User: How can a nanobody grip a surface that mixes greasy and aromatic side chains with acids, amides and exposed backbone? The target is DNA endonuclease V from Kyanoviridae.

Target sequence: MPLTLPILDTPINNNIIVQDDFMPDDYCDYLIHQMTDISSYFPWHWGEVLPQEHKDMPGVDITCPHVRNWQFSHVFWLYGNENSPYCHLIQPLINQINPDVLYRIKANIAPWEETQVTHGFHTDESYAGLTSVYYTNTNNGATVFRTVNEEGEYEYTEVESKRNRLVTFDNRIMHSGKTQNDAQFRVVLAINYFKHSVFFR

Starting nanobody: QVQLVEYGGGSVQAGGYLRLSCVASGSLYSFPSIGWYRQAPGKERELVASITFLDITNYADSVKGRFTISRDNAKNTVYLQMNSLKPEDTAVYYCAARGWGPGAYLYWGQGTQVTVSS

Structure prediction before any mutation:
């Protein structure tokens, strides 16, 4: 028999935790230098922001030929294992989060867009757990959360990108990225993990 | 399609100064990082200074405190201010921009000669 997870019956804000100044002051500069500086061989890989299945989701406008549907990414950690020789860069972040089980860490870098766009809504993982997004630079891009109210209507909450901010939420909350028009790049790390001391009811 | 052009090279006496400019044919928006390399005769090309899109800088030990890298996005230009020049700074100076993909492909300018006399 499949396990049935409890339905979350809490307000959106009770399910989303924001922690500013999460790491030591110079950590974001260190990461940006190591990941983007001309002296670094740190690899970025092209990928779609909106996989085919997301293109069918309500509220996503991906039919406009001028809407960017790509980003660069780097997977540090995958399926509980190191996936990159660069994991030493994110070990201090892992230590601060202190997960019980670590599933995936991925960096994403999104280029500037003149008109801000919210991409397709999704969940990162299909199993119970936590997702954190760590923002390395301040810009007017955001993580946008979508939940369903008691009337069956969609509700939206935004957490803007702010240098050295961590947002943590339940894996089952639908979310997306909103692009920025006030910075050349938006650089975030997505962390998927389990930690028994953090519960969203 | 990406062109980087260096300006400001030349000859100067030891203790003097020069300011190099690197003008990009497009927006600096396209590059996460830009830097200056140099190559002296018989030596390997080496990184001198670099700057990221967030103005995070890095310098070779041999130039720290003497050289300053900066950028002006409105002019699509990156500068290298070189003070207290030494004969050991004599080299061809190249502007380079970091691209994307595995291995961080670099786009290069043609170079400009800097000669520092004793």
């Amino acid at each position: 028999m499949p396990l049935t997870l409890p339905i979350l019956d809490t307000p959106i804000n009770n399910n989303i935790i924001v922690q500013d100044d999460f790491m030591p002051d110079d950590y974001c500069d260190y990461l940006i230098h190591q990941m983007t500086d001309i002296s670094s061989y740190f690899p970025w890989h092209w990928g779609e922001v909106l996989p085919q299945e997301h293109k069918d989701m309500p509220g996503v406008d991906i039919t406009c030929p001028h809407v960017r549907n790509w980003q660069f990414s780097h997977v540090f950690w995958l399926y509980g294992n190191e996936n990159s020789p660069y994991c030493h860069l994110i070990q201090p972040l892992i230590n601060q989060i202190n997960p019980d089980v670590l599933y995936r860490i991925k960096a994403n870098i999104a280029p500037w867009e003149e008109t801000q766009v919210t991409h397709g809504f999704h969940t990162d993982e299909s199993y119970a757990g936590l997702t954190s997004v760590y923002y390395t630079n301040t810009n007017n891009g955001a993580t946008v959360f979508r939940t369903v109210n008691e009337e069956g209507e969609y509700e939206y909450t935004e957490v803007e990108s702010k240098r050295n901010r961590l947002v943590t939420f339940d894996n089952r909350i639908m979310h997306s990225g909103k692009t920025q028009n006030d910075a050349q790049f938006r650089v975030v790390l997505a962390i998927n993990y389990f930690k028994h001391s953090v519960f969203f009811r | 399609q990406v062109q980087l052009v260096e300006y400001g090279g030349g000859s100067v006496q030891a203790g003097g100064y020069l300011r190099l400019s690197c003008v990009a044919s497009g927006s600096l928006y396209s590059f996460p990082s830009i830097g200056w390399y140099r190559q002296a005769p018989g030596k390997e090309r080496e990184l001198v200074a670099s700057i990221t899109f967030l103005d995070i800088t890095n310098y070779a030990d041999s130039v720290k405190g003497r050289f300053t890298i900066s950028r002006d996005n409105a002019k699509n230009t990156v500068y290298l201010q070189m003070n207290s020049l030494k004969p050991e700074d004599t080299a061809v100076y190249y502007c380079a921009a970091r691209g994307w993909g595995p291995g961080a492909y670099l786009y290069w300018g043609q170079g400009t000669q800097v000669t520092v006399s004793s």

Expert: It has to cover the nonpolar patches while giving buried polar groups hydrogen-bond partners. All structures and binding effects here come from evaluating modelled interfaces, with nothing measured. Numbering is sequential along each chain rather than by antibody convention. Mutations are always in the binder, each design building on the best so far, called the reference.

User: Would P32S+I56V be a step backward?

Expert: Yes, predicted binding worsens sharply. In the starting design, CDR1's P32 rests against target T36, and CDR2's I56 against target D29 and I32. Serine loosens the backbone and valine shortens the reach, either of which might matter, but no reliable complex emerges.

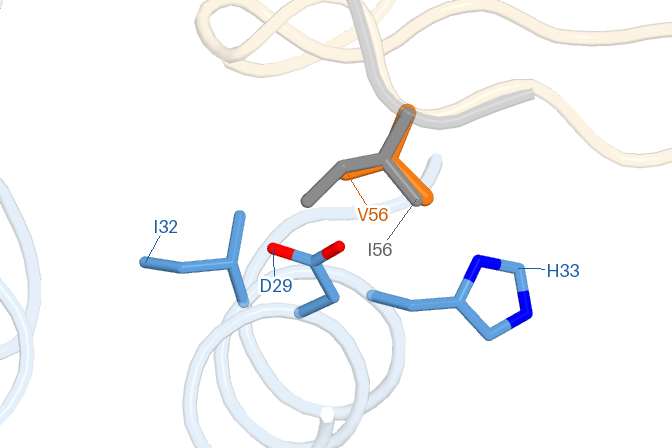
I56V overlaid on the reference pose by target D29, I32 and H33, with the old side chain gray, the new orange and target residues blue. In every panel, a dashed line is a polar contact in that particular model; a bond that most other predictions lack is treated as absent in the text.

User: Is F31Y+I56V predicted to strengthen or weaken binding?

Expert: To weaken it greatly, with no dependable pose. F31 in CDR1 only grazes target Q184 and F185, and tyrosine adds a hydroxyl. Both designs so far shorten I56, which makes it a suspect without isolating it.

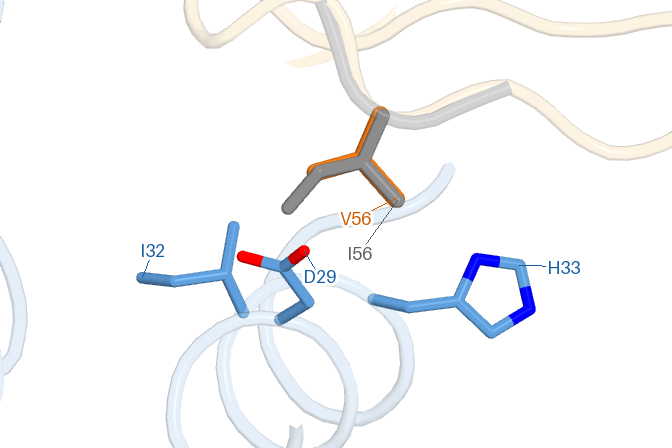
I56V overlaid on the reference pose near target D29, I32 and H33.

User: What happens if we go with G35P+A97I?

Expert: Predicted binding gets much weaker, and the placement becomes uncertain. G35 in CDR1 and A97 in CDR3 both brush target I38. Proline may distort the backbone, or isoleucine may crowd that spot.

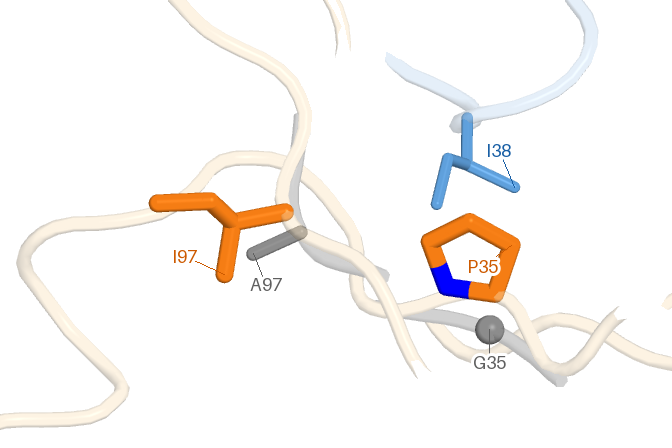
G35P+A97I overlaid on the reference pose beside target I38.

User: Should I expect N58P+A104V to leave binding intact or change it?

Expert: Expect a large change for the worse. N58 in CDR2 lies against target H33, while A104 in CDR3 skims target S40. The variant finds no convincing pose, possibly because proline disrupts the strand.

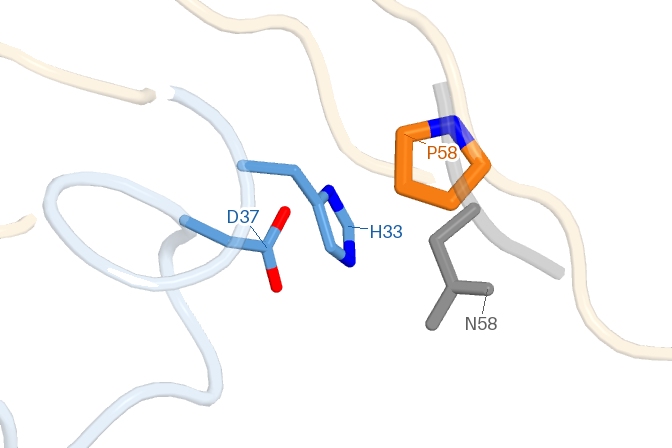
N58P with target H33 and D37.

User: Does binding get worse or better with W100V+A104G?

Expert: Better, by prediction, so this becomes the reference. In CDR3, W100 sits among target W44, F72, I109 and F185, and valine keeps all but I109. G104 gives up alanine's slight contact with target S40. This hydrophobic patch seems not to need a large ring, though either mutation could supply the gain.

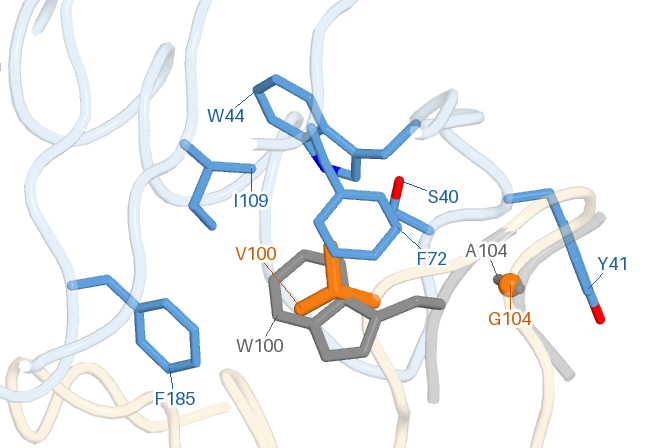
W100V+A104G with target S40, W44, F72, I109 and F185.

User: Should F53L+P102W bind worse than the reference?

Expert: Yes, far worse in prediction, with no trustworthy pose. F53 in CDR2 nestles among target I32, T36, N137, Q184 and F185, a space leucine may underfill. P102 in CDR3 just reaches target W44, and tryptophan adds considerable bulk there.

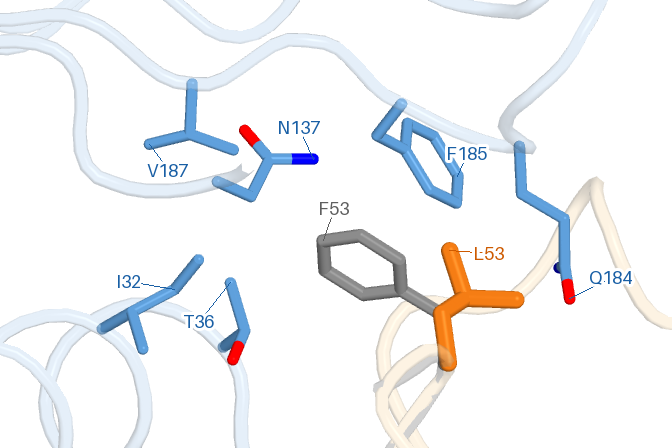
F53L overlaid on the reference pose among target I32, T36, N137, Q184, F185 and V187.

User: Would I34M+L54A set the binder back?

Expert: No, it is a predicted step forward and the new reference. In CDR2, alanine keeps leucine's contact with target I32 but releases target N137. CDR1's position 34 stays marginal to target I38. Nearby, binder Y29 shifts from target W112 and Q184 to W70 and P111, and S30 replaces L28 in hydrogen bonding to that glutamine. The resettled loop may explain the gain.

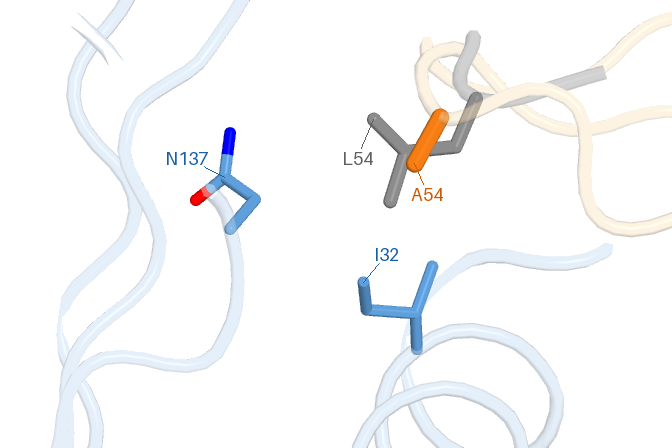
L54A beside target I32 and N137.

User: Is S50K+V100Y predicted to strengthen or weaken binding?

Expert: To weaken it severely, leaving the pose unresolved. S50 in CDR2 hydrogen bonds to target D37 and touches I38. Lysine complements the acid's charge but may be too long. Tyrosine, meanwhile, brings a hydroxyl where valine meets the nonpolar target F72, I109 and F185.

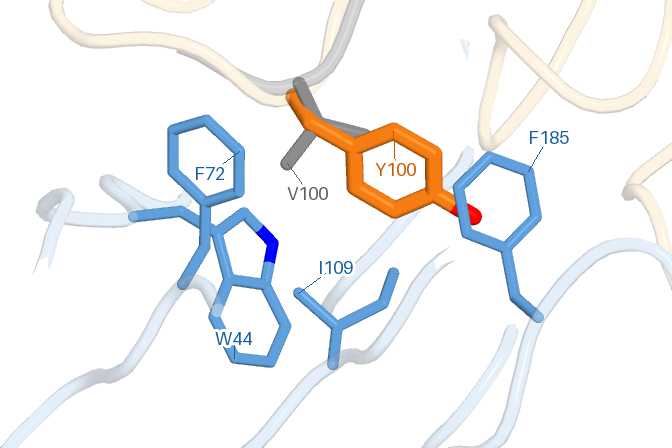
V100Y overlaid on the reference pose near target W44, F72, I109 and F185.

User: What happens with F53K+N58L?

Expert: Predicted binding falls steeply, and no credible complex forms. Lysine would put a charge into F53's largely nonpolar niche, which now includes target V187. Leucine also removes the amide beside target H33, so the blame is unsettled.

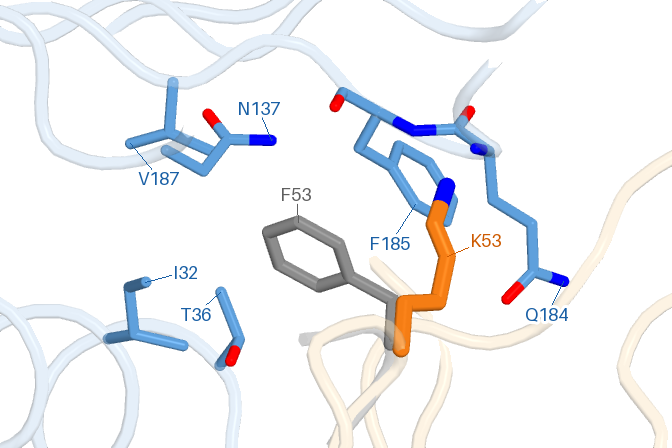
F53K overlaid on the reference pose among target I32, T36, N137, Q184, F185 and V187.

User: Should P32N+G101S leave binding intact?

Expert: No, expect a large loss, with no settled pose. P32 now contacts target T36 and F185, and asparagine may be too polar or flexible to replace it. G101 in CDR3 only skirts target W44 and F72, which says little about serine's effect.

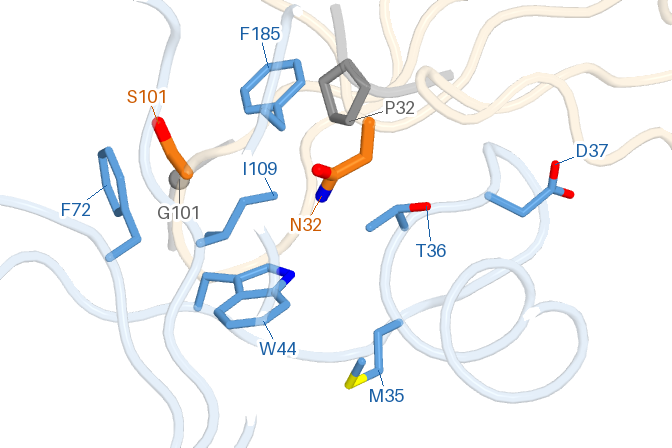
P32N+G101S overlaid on the reference pose near target T36, W44, F72 and F185.

User: Is binding worse or better with T52N+V100F?

Expert: Worse, according to the prediction. In CDR2, asparagine trades threonine's packing against target I32 and D37 for a hydrogen bond to target T36. Phenylalanine adds target W44 to valine's contacts, while CDR1 slips back toward its starting arrangement. The added contacts apparently fail to offset the lost ones.

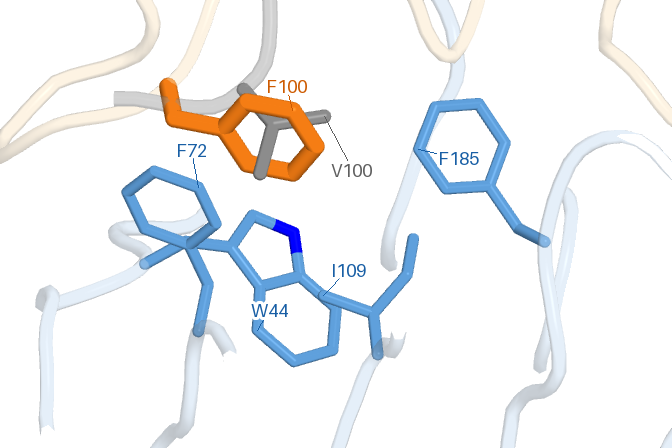
V100F with target W44, F72, I109 and F185.

User: Should S33K+I56A bind worse than the reference?

Expert: Yes, predicted binding is far worse, and the pose is unreliable. S33 in CDR1 hydrogen bonds to target D37 and the backbone of I38, a close fit lysine probably cannot copy. Alanine also strips away most of the side chain covering target D29 and I32.

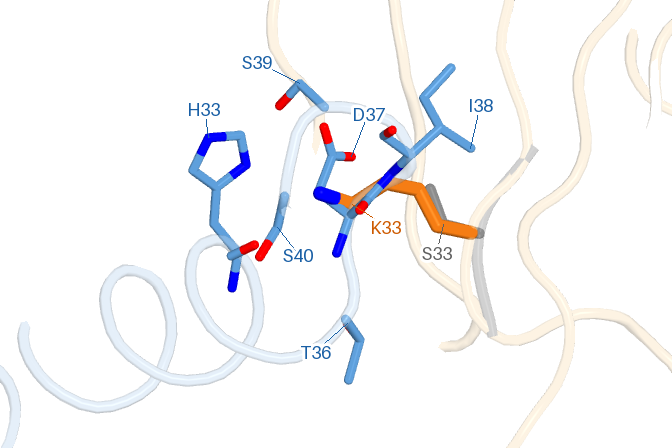
S33K overlaid on the reference pose near target T36, D37 and I38.

User: Would Y29M+R98L be a step backward?

Expert: Yes, a large one in the prediction. R98 in CDR3 hydrogen bonds to the backbone of target D37, S40 and F42, and to the S40 side chain. Leucine cannot make those bonds and retains only contact with target I38. Methionine also abandons tyrosine's partners, target W70 and P111. The lost arginine network is the likelier cause, though untested alone.

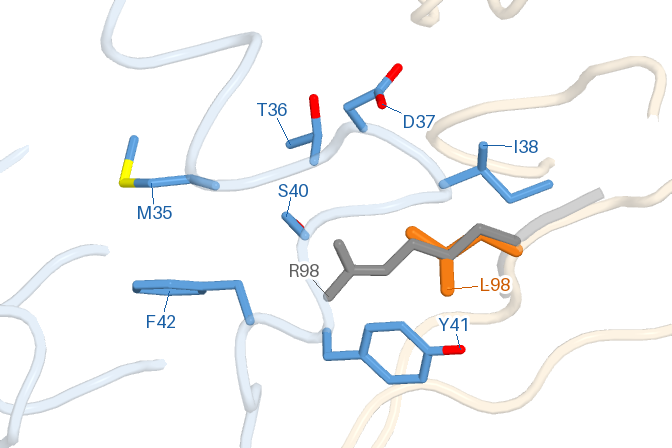
R98L with target T36, D37, I38, S40 and F42.

User: Is V100L+G101H predicted to strengthen or weaken binding?

Expert: To strengthen it, making this the reference. Leucine keeps target F72 and I109 and exchanges F185 for W44, while binder P102 regains target H45. Histidine only brushes target W44. Leucine's extra reach plausibly suits the patch, but histidine could also be reshaping the loop.

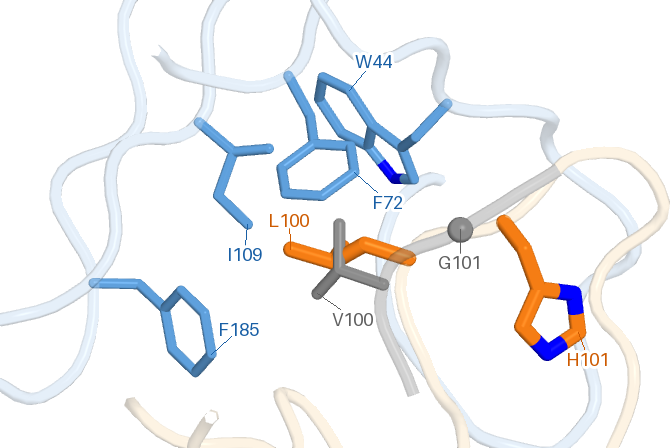
V100L+G101H with target W44, F72, I109 and F185.

User: What happens if we take A54F+G104M?

Expert: Predicted binding gets much weaker. Phenylalanine extends beyond target I32 to N137 and R163, while methionine makes no lasting contact where glycine skims target S40 and Y41. Binder S30 loses target Q184, and binder P102 loses target H45. Bulk at these edges may displace neighbouring loops.

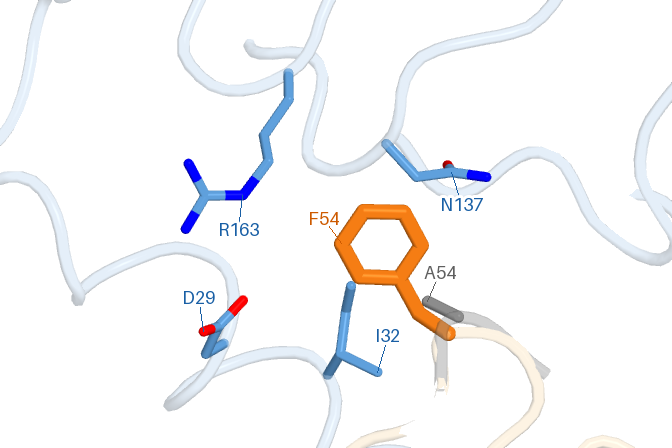
A54F with target D29, I32, N137 and R163.

User: Should I expect T52N+L100F to change binding?

Expert: Yes, the predicted change is much for the worse. Phenylalanine adds target F185 to leucine's contacts, but asparagine gives up threonine's packing and only grazes target I32, H33 and T36. Binder S33 loses its bond to target D37, bonding to the T36 backbone instead. N52 and F100 appear together both times, so their effects remain entangled.

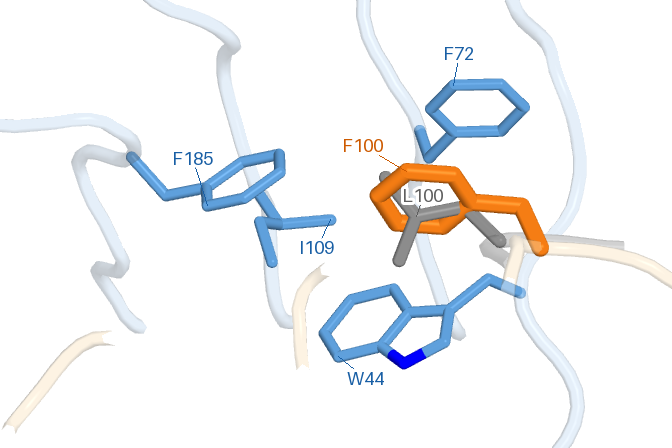
L100F with target W44, F72, I109 and F185.

User: Does F31W+T52V make binding worse or better?

Expert: Most likely far worse, as the prediction yields no firm pose. Valine matches threonine's shape but lacks its hydroxyl, which may matter beside target D37. Tryptophan enlarges a side chain that just touches target F185 and could disturb CDR1.

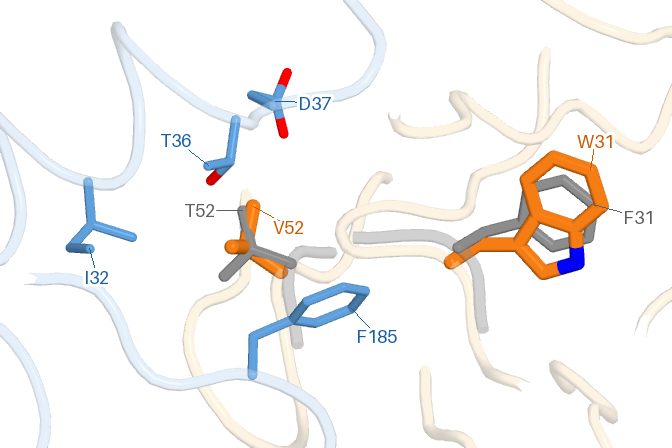
T52V+F31W overlaid on the reference pose near target I32, T36, D37 and F185.

User: Which design is best overall?

Expert: The one carrying I34M+L54A+W100L+G101H+A104G. It has a confidently modelled interface and is predicted to bind far better than the start.

Final sequence: QVQLVEYGGGSVQAGGYLRLSCVASGSLYSFPSMGWYRQAPGKERELVASITFADITNYADSVKGRFTISRDNAKNTVYLQMNSLKPEDTAVYYCAARGLHPGGYLYWGQGTQVTVSS

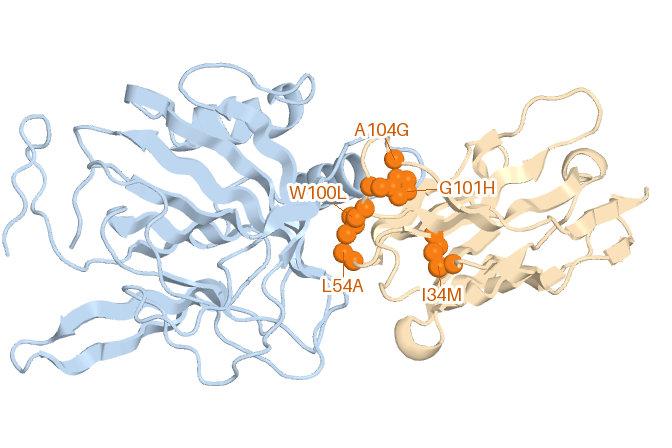
The final complex, with the target pale blue, the binder pale orange and side chains differing from the start as orange spheres.

User: What does this target want from a binder?

Expert: The predictions favor a polar centre flanked by well-fitted hydrophobic groups. Small hydroxyls at binder S33 and S50 meet target D37, R98 bonds to the adjoining loop backbone, and S30 bonds to target Q184. Binder Y37, L47 and L106 surround target I38.

Aromatic F53 fills the niche between target I32 and F185, supported by P32, T52 and I56. At binder position 100, aliphatic leucine or valine is favored against the patch around target F72, and positions 54 and 104 fare best small.

The predictions disfavor lysine at 33, 50 or 53, proline at 35 or 58, replacing T52 or R98, shortening I56, and adding bulk just to gain contacts. Since every mutation comes paired with another, these single-position preferences remain inferences.